Scientist: The target is an O-glycosyl hydrolase from Paenibacillus, possibly just one domain of it, and the binder is an 89-residue minibinder.

Target sequence: MKRKQFVNFNTMSDASIQWNSINCAFTGTKNVKFRYALDKDTRYLDVYVNGEKVMSDAPFEATGSWGTWGETTVQLPFKSEVNTLKVVTTGTEGPNIDKITVSAQ

Starting binder: MKRNFIVYMLKEGKLVRPNIEITVEKEPGTLIFDVKVLIKYRFDGPDIVIFLPPRVPLDVPVTEEELVEMALNGVIELLKKFFEPVPGQ

This is the structural model for those sequences.
Amino acid sequence: MKRKQFVNFNTMSDASIQWNSINCAFTGTKNVKFRYALDKDTRYLDVYVNGEKVMSDAPFEATGSWGTWGETTVQLPFKSEVNTLKVVTTGTEGPNIDKITVSAQ
Amino acid sequence: MKRNFIVYMLKEGKLVRPNIEITVEKEPGTLIFDVKVLIKYRFDGPDIVIFLPPRVPLDVPVTEEELVEMALNGVIELLKKFFEPVPGQ
Repeated sequence: MKRKQFVNFNTMSDASIQWNSINCAFTGTKNVKFRYALDKDTRYLDVYVNGEKVMSDAPFEATGSWGTWGETTVQLPFKSEVNTLKVVTTGTEGPNIDKITVSAQ
Repeated sequence: MKRNFIVYMLKEGKLVRPNIEITVEKEPGTLIFDVKVLIKYRFDGPDIVIFLPPRVPLDVPVTEEELVEMALNGVIELLKKFFEPVPGQ
């Protein structure tokens, strides 16, 4: 019986998730809430808005298990109309991010 | 070599259709294959793009086509962290 083979990807450095087409009515700082799971240890992501790094090593604290959803909110500068948001790993595996929510102030 | 795959999965009971683009390239003058993955999908408004950088190449001889298949298997296992299978598949 042949064992299924997998490529292990390097999710610890320079792996990223980007959300495109984030629409905002007005330019300004927005609350960005990440819903995520993280078993243990704080993990860190660099954060880019519209292609520019706006946070280095934003912390995501453990939620206690990969089956437990938690949330963290950061304040990020967005422009009116269309924006992009990207998070990038910086030497540790990132959290399992389920979704983001962008809201005023 | 570049190959695209569409996989049907569920997120919160809704169908998602991630497009998985796998690029495999042998670096000239080395025994190293460069494997890059882009995953594009849409859920609740924004388009989402995931980039997976390469890992150290295998020390076992494989063809580019075999490496693409192995990469696809790895991506599908990764996506199971976020999505559920479509029932009956």

Where do they meet?

Colleague: The binder's sixth strand pairs with the target strand running from S16 toward N20, while its helix lies against the target loop containing F6 and F9. The structures and every effect on binding described here come from computation rather than measurement.

Scientist: The first trial changes D to N at position 47 and P to Y at position 53. What happens?

Colleague: Binder D47 pairs its backbone with target N20, and P53 rests on target D14 and A15. Computed binding goes down, so the start remains the current lead. The model cannot place this variant reliably, and neither replacement can be blamed alone.

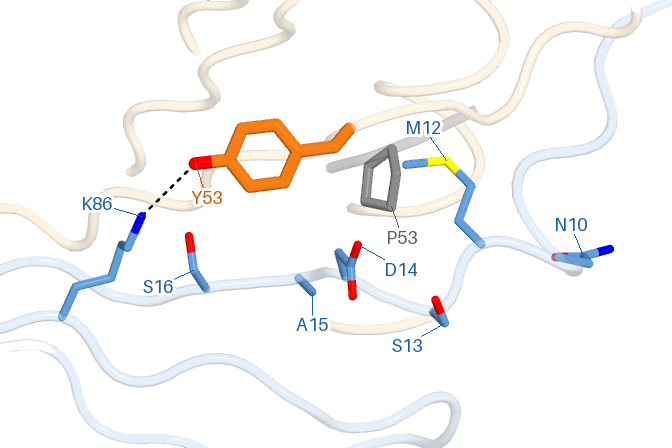
P to Y at binder position 53 near target D14 and A15, with the old side chain gray, the new one orange and target residues blue. Only one of the repeated predictions is pictured each time, with dashes for its possible hydrogen bonds; some don't hold up in repeat predictions, and the text doesn't count them.

Scientist: What about P to K at position 54, on the same strand?

Colleague: That proline makes no lasting contact with the target. Predicted affinity rises sharply, and this becomes the current lead. The lysine lies against target V7, N8, F9 and M12 and hydrogen-bonds to the N8 backbone. Binder L52 also reaches target M12, while binder E77 leaves target F6. Lysine probably suits this loop because its long hydrocarbon stem covers nonpolar groups while its tip can bond to backbone.

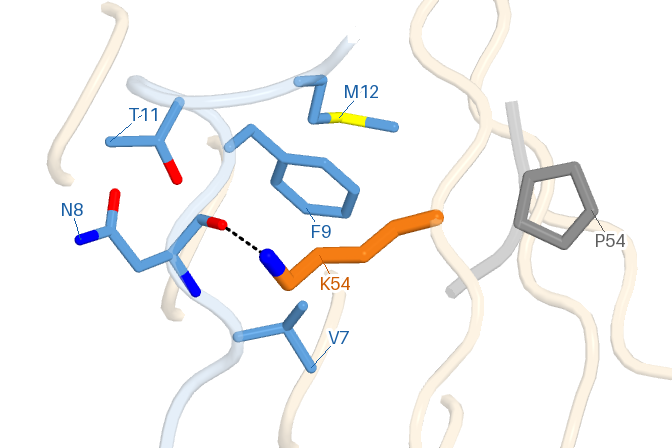
P to K at binder position 54, with target V7, N8, F9 and M12.

Scientist: And in the helix, E to Q at position 69 with M to L at position 70?

Colleague: Binder E69 has no stable target partner; M70 touches target Q5 and F6 and bonds backbone to backbone with V7. Computed binding is about the same, so neither replacement is kept. Q69 stays unengaged and L70 preserves methionine's contacts, which may explain the tie, although binder K54 loses target M12.

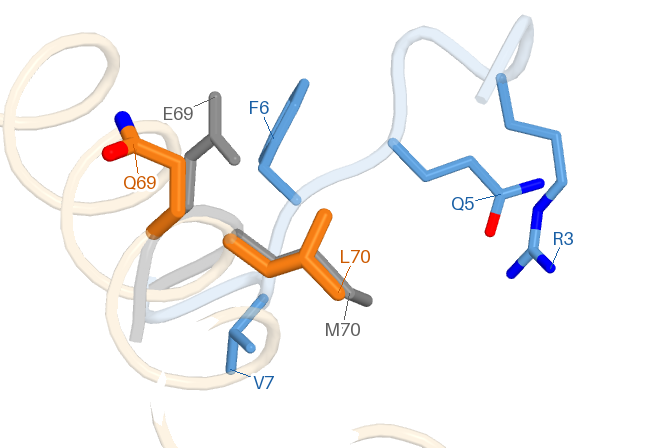
E to Q at binder position 69 and M to L at position 70, with target Q5, F6 and V7.

Scientist: How does L to F at position 52 fare?

Colleague: This strand leucine sits against target F9 and M12. The variant underperforms in silico and is set aside. Phenylalanine keeps both partners and adds target A15, but binder K54 no longer lies against target N8. The larger ring may crowd the loop, so an extra contact need not help.

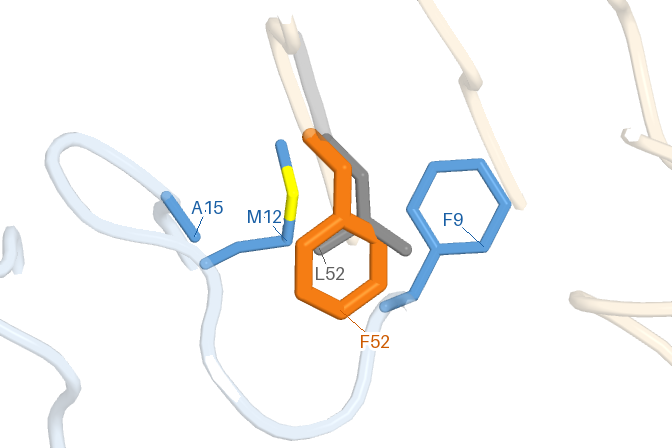
L to F at binder position 52, with target F9, M12 and A15.

Scientist: Next door, what does P to W at position 53 do?

Colleague: In the current lead, the proline touches target M12, D14 and A15. The variant is expected to be a weaker binder, so proline stays. Tryptophan touches target D14 and forms backbone hydrogen bonds with it and S13. Binder K54 gains a bond to the target T11 backbone but stops lying against N8, F9 and M12. Both trials with an aromatic here fare worse, suggesting that compact, rigid proline fits this stretch better.

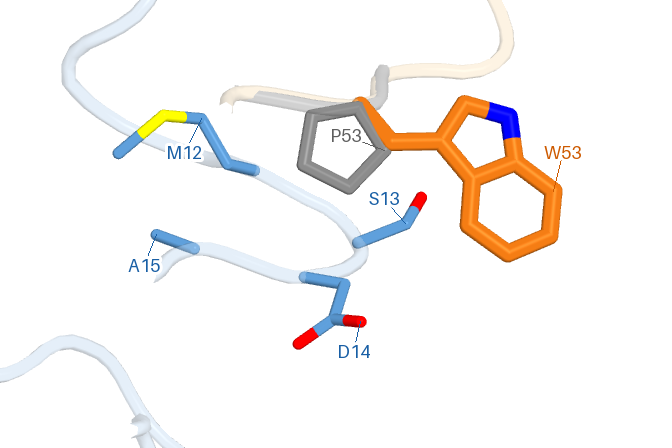
P to W at binder position 53, with target M12 through A15.

Scientist: What about E to A at position 66?

Colleague: This helix glutamate has no persistent target contact. Predicted affinity is essentially unchanged, and the current lead stands. Alanine finds no partner either, so the charge seems to matter little.

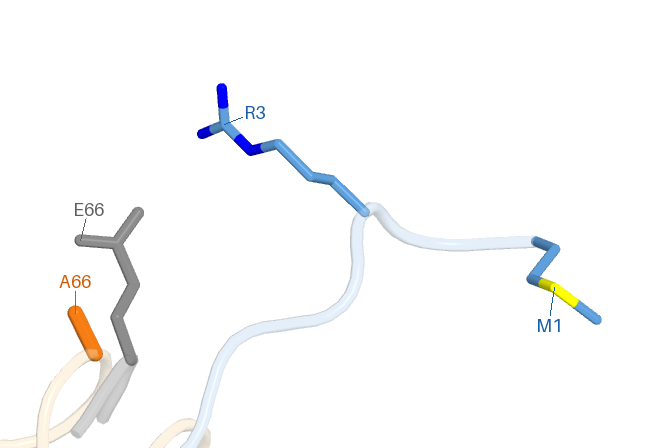
E to A at binder position 66, with target M1 and R3.

Scientist: And P to N at position 46, in the pairing strand?

Colleague: The proline leans on target W19. Computed binding goes up, and N46 joins K54 in the current lead. Asparagine still touches W19, while new hydrogen bonds link binder D47 to target S21 and binder K11 to the target D98 backbone. Binder K54 loses its packing against target N8. Releasing proline's backbone constraint may let this end of the strand settle better.

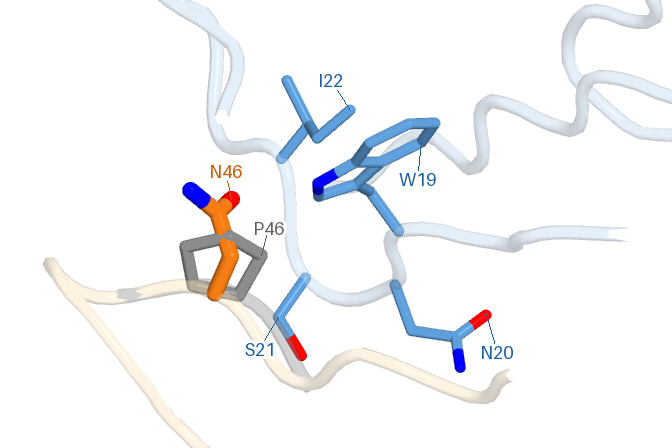
P to N at binder position 46, with target W19 through I22.

Scientist: What follows from F to R at position 51?

Colleague: Binder F51 pairs with target S16 through backbone atoms. The variant performs about equally in silico and is not kept. Arginine pairs the same way, presumably because that bond needs no particular side chain.

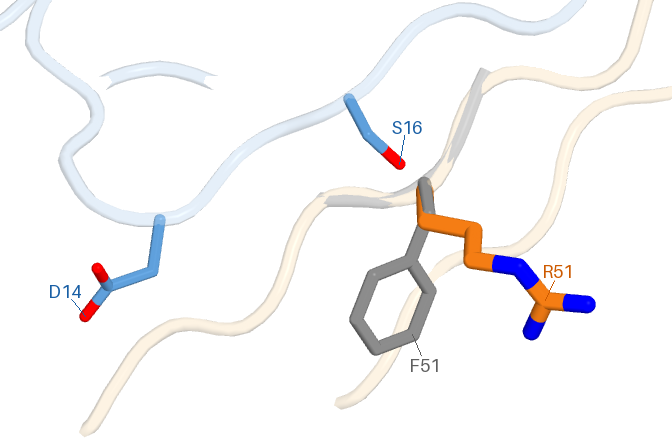
F to R at binder position 51, with target D14 and S16.

Scientist: Back in the helix, how about M to V at position 70?

Colleague: Methionine now touches target Q5 and bonds to the V7 backbone. Computed binding holds level, so M70 stays. Valine touches target Q5, F6 and V7 without that bond. Binder N73 loses its contacts with target Q5 and F6, while binder P53 gains target A15. The gains and losses may cancel.

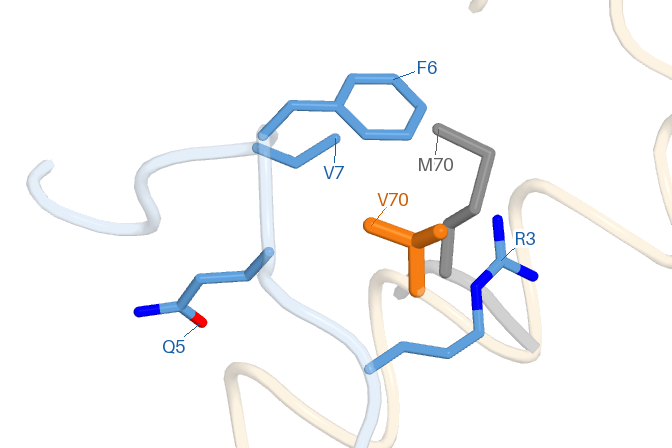
M to V at binder position 70, with target Q5, F6 and V7.

Scientist: And A to W at position 71?

Colleague: This helix alanine touches target F9. Predicted affinity hardly moves, and alanine is retained. Tryptophan covers target V7 and F9, and binder P53 gains target A15, but binder V37, K54 and M70 lose target F9, V7 and Q5, respectively. The big ring appears to displace about as much as it adds.

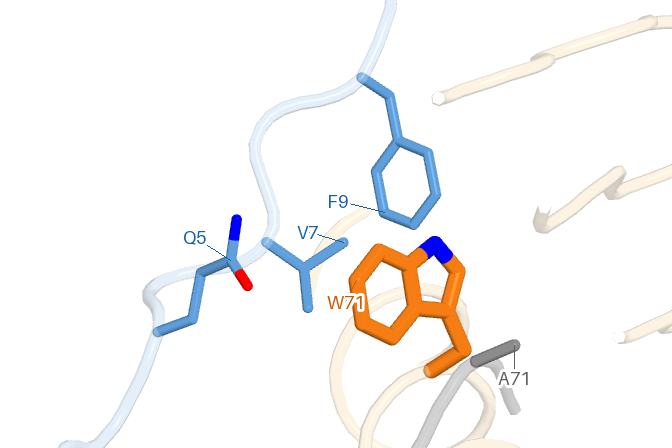
A to W at binder position 71, with target Q5, V7 and F9.

Scientist: What about I to K at position 50 together with F to V at position 82?

Colleague: Binder I50, in the strand, meets target I17; binder F82, in the helix, nestles against target W69, N96, I97 and D98. The variant is less likely to bind, by the model, and is dropped. Lysine still meets I17, but valine only grazes W69, N96 and I97. Binder K54 also trades target V7 for a bond to the T11 backbone. Losing the ring or putting a charge beside isoleucine could each be costly; this trial cannot separate them.

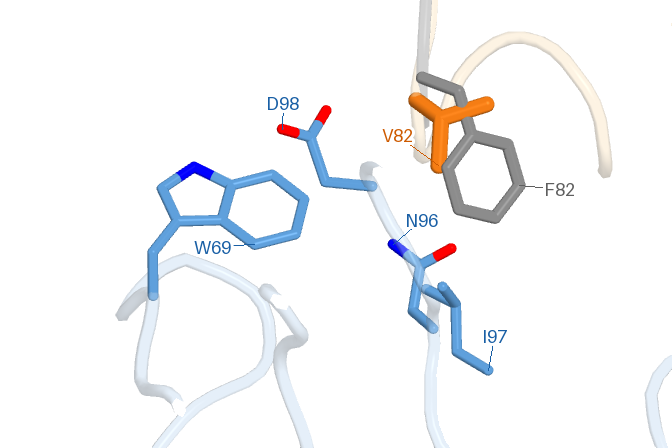
F to V at binder position 82, with target W69, N96, I97 and D98.

Scientist: How does D to Y at position 47 compare?

Colleague: The aspartate pairs with the target N20 backbone and hydrogen-bonds to S21. Computed binding is similar, so D47 stays. Tyrosine keeps the pairing and adds packing and another hydrogen bond at N20, but gives up S21. Binder N46 now bonds to the backbones of both target residues and touches S21, perhaps compensating.

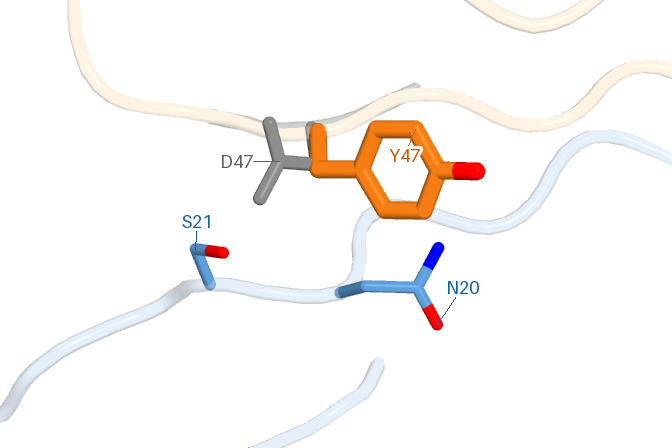
D to Y at binder position 47, with target N20 and S21.

Scientist: And F to T at position 51?

Colleague: Phenylalanine's contact is still its backbone pairing with target S16. Predicted affinity stays roughly where it is, as does the current lead. Threonine preserves the pairing, and binder K11 gains packing against target D98. With aromatic, charged and small polar residues faring alike, the backbone seems to do the work here.

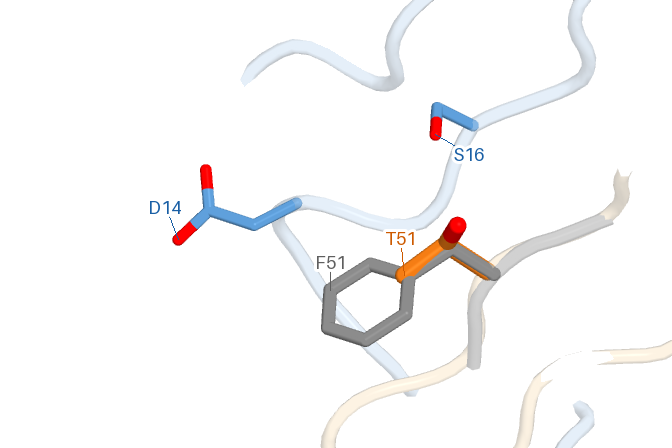
F to T at binder position 51, with target D14 and S16.

Scientist: What happens with V to E at position 60 and L to Y at position 78?

Colleague: Binder V60, in a loop, has no regular target contact, and L78, in the helix, just brushes target F9 and N10. The pair outperforms the current lead in silico, and both are carried forward. E60 remains unengaged and Y78 still only brushes those residues. Binder P53 gains target A15, while binder N73 loses its bond to the target Q5 backbone. These contacts do not explain the gain, and neither replacement can take sole credit.

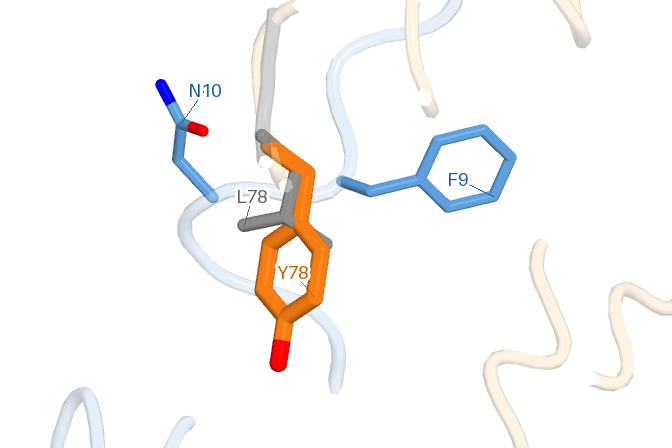
L to Y at binder position 78, with target F9 and N10.

Scientist: What about K to R at position 11, in the second strand?

Colleague: The lysine forms a salt bridge with target D98 and hydrogen-bonds to its backbone. Predicted affinity falls, so lysine stays. Arginine keeps both interactions, and binder N73 regains its bond to target Q5, leaving the decline unexplained. Possibly arginine's broader tip fits less comfortably.

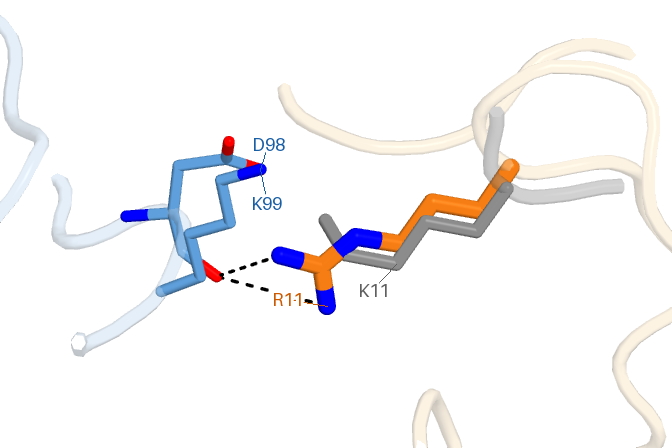
K to R at binder position 11, with target D98 and K99.

Scientist: And I to T at position 48?

Colleague: This strand isoleucine lies against target W19. Computed binding goes down, and the replacement is rejected. Threonine still touches W19, but being smaller and polar, it probably covers the ring less well.

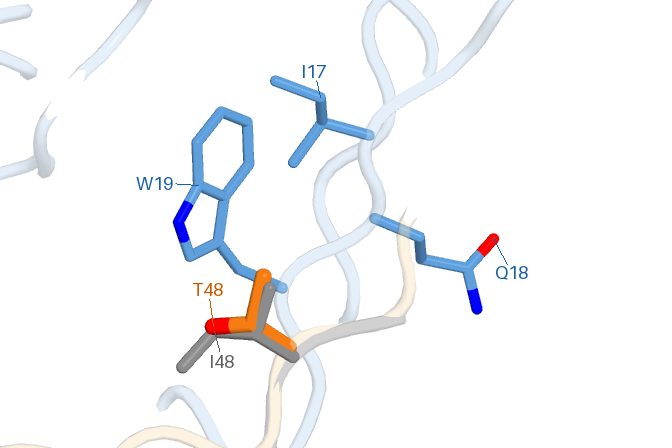
I to T at binder position 48, with target I17, Q18 and W19.

Scientist: Which design comes out best overall?

Colleague: The one carrying N46, K54, E60 and Y78. It is expected to be a much stronger binder than the start, and its interface is predicted with confidence.

Its sequence is: MKRNFIVYMLKEGKLVRPNIEITVEKEPGTLIFDVKVLIKYRFDGNDIVIFLPKRVPLDEPVTEEELVEMALNGVIEYLKKFFEPVPGQ

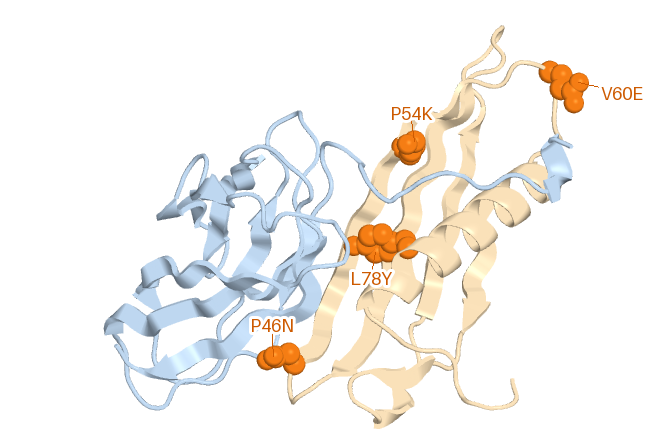
The whole final complex, with the target pale blue, the binder pale orange and side chains that differ from the start as orange spheres.

Scientist: So what does this target want from a binder?

Colleague: The predictions favor a strand whose positions 47, 49 and 51 pair with the backbones of target N20, Q18 and S16, with latitude in the side chains at 47 and 51. Between them, nonpolar binder I48, I50 and L52 cover target W19, I17, F9 and M12. They strongly prefer lysine to proline at binder position 54, against the loop around target F9, and prefer asparagine to proline at 46, yet keep proline at 53.

Around that strand, the favored design has binder K11 bridging to target D98, aromatic binder F82 against target W69 and N96 through D98, and binder valines 35, 37 and 75 around target F9. Binder E60 and Y78 are supported only as a pair. The predictions argue against aromatic rings at binder positions 52 and 53, threonine at 48, arginine at 11, and lysine at 50 combined with valine at 82.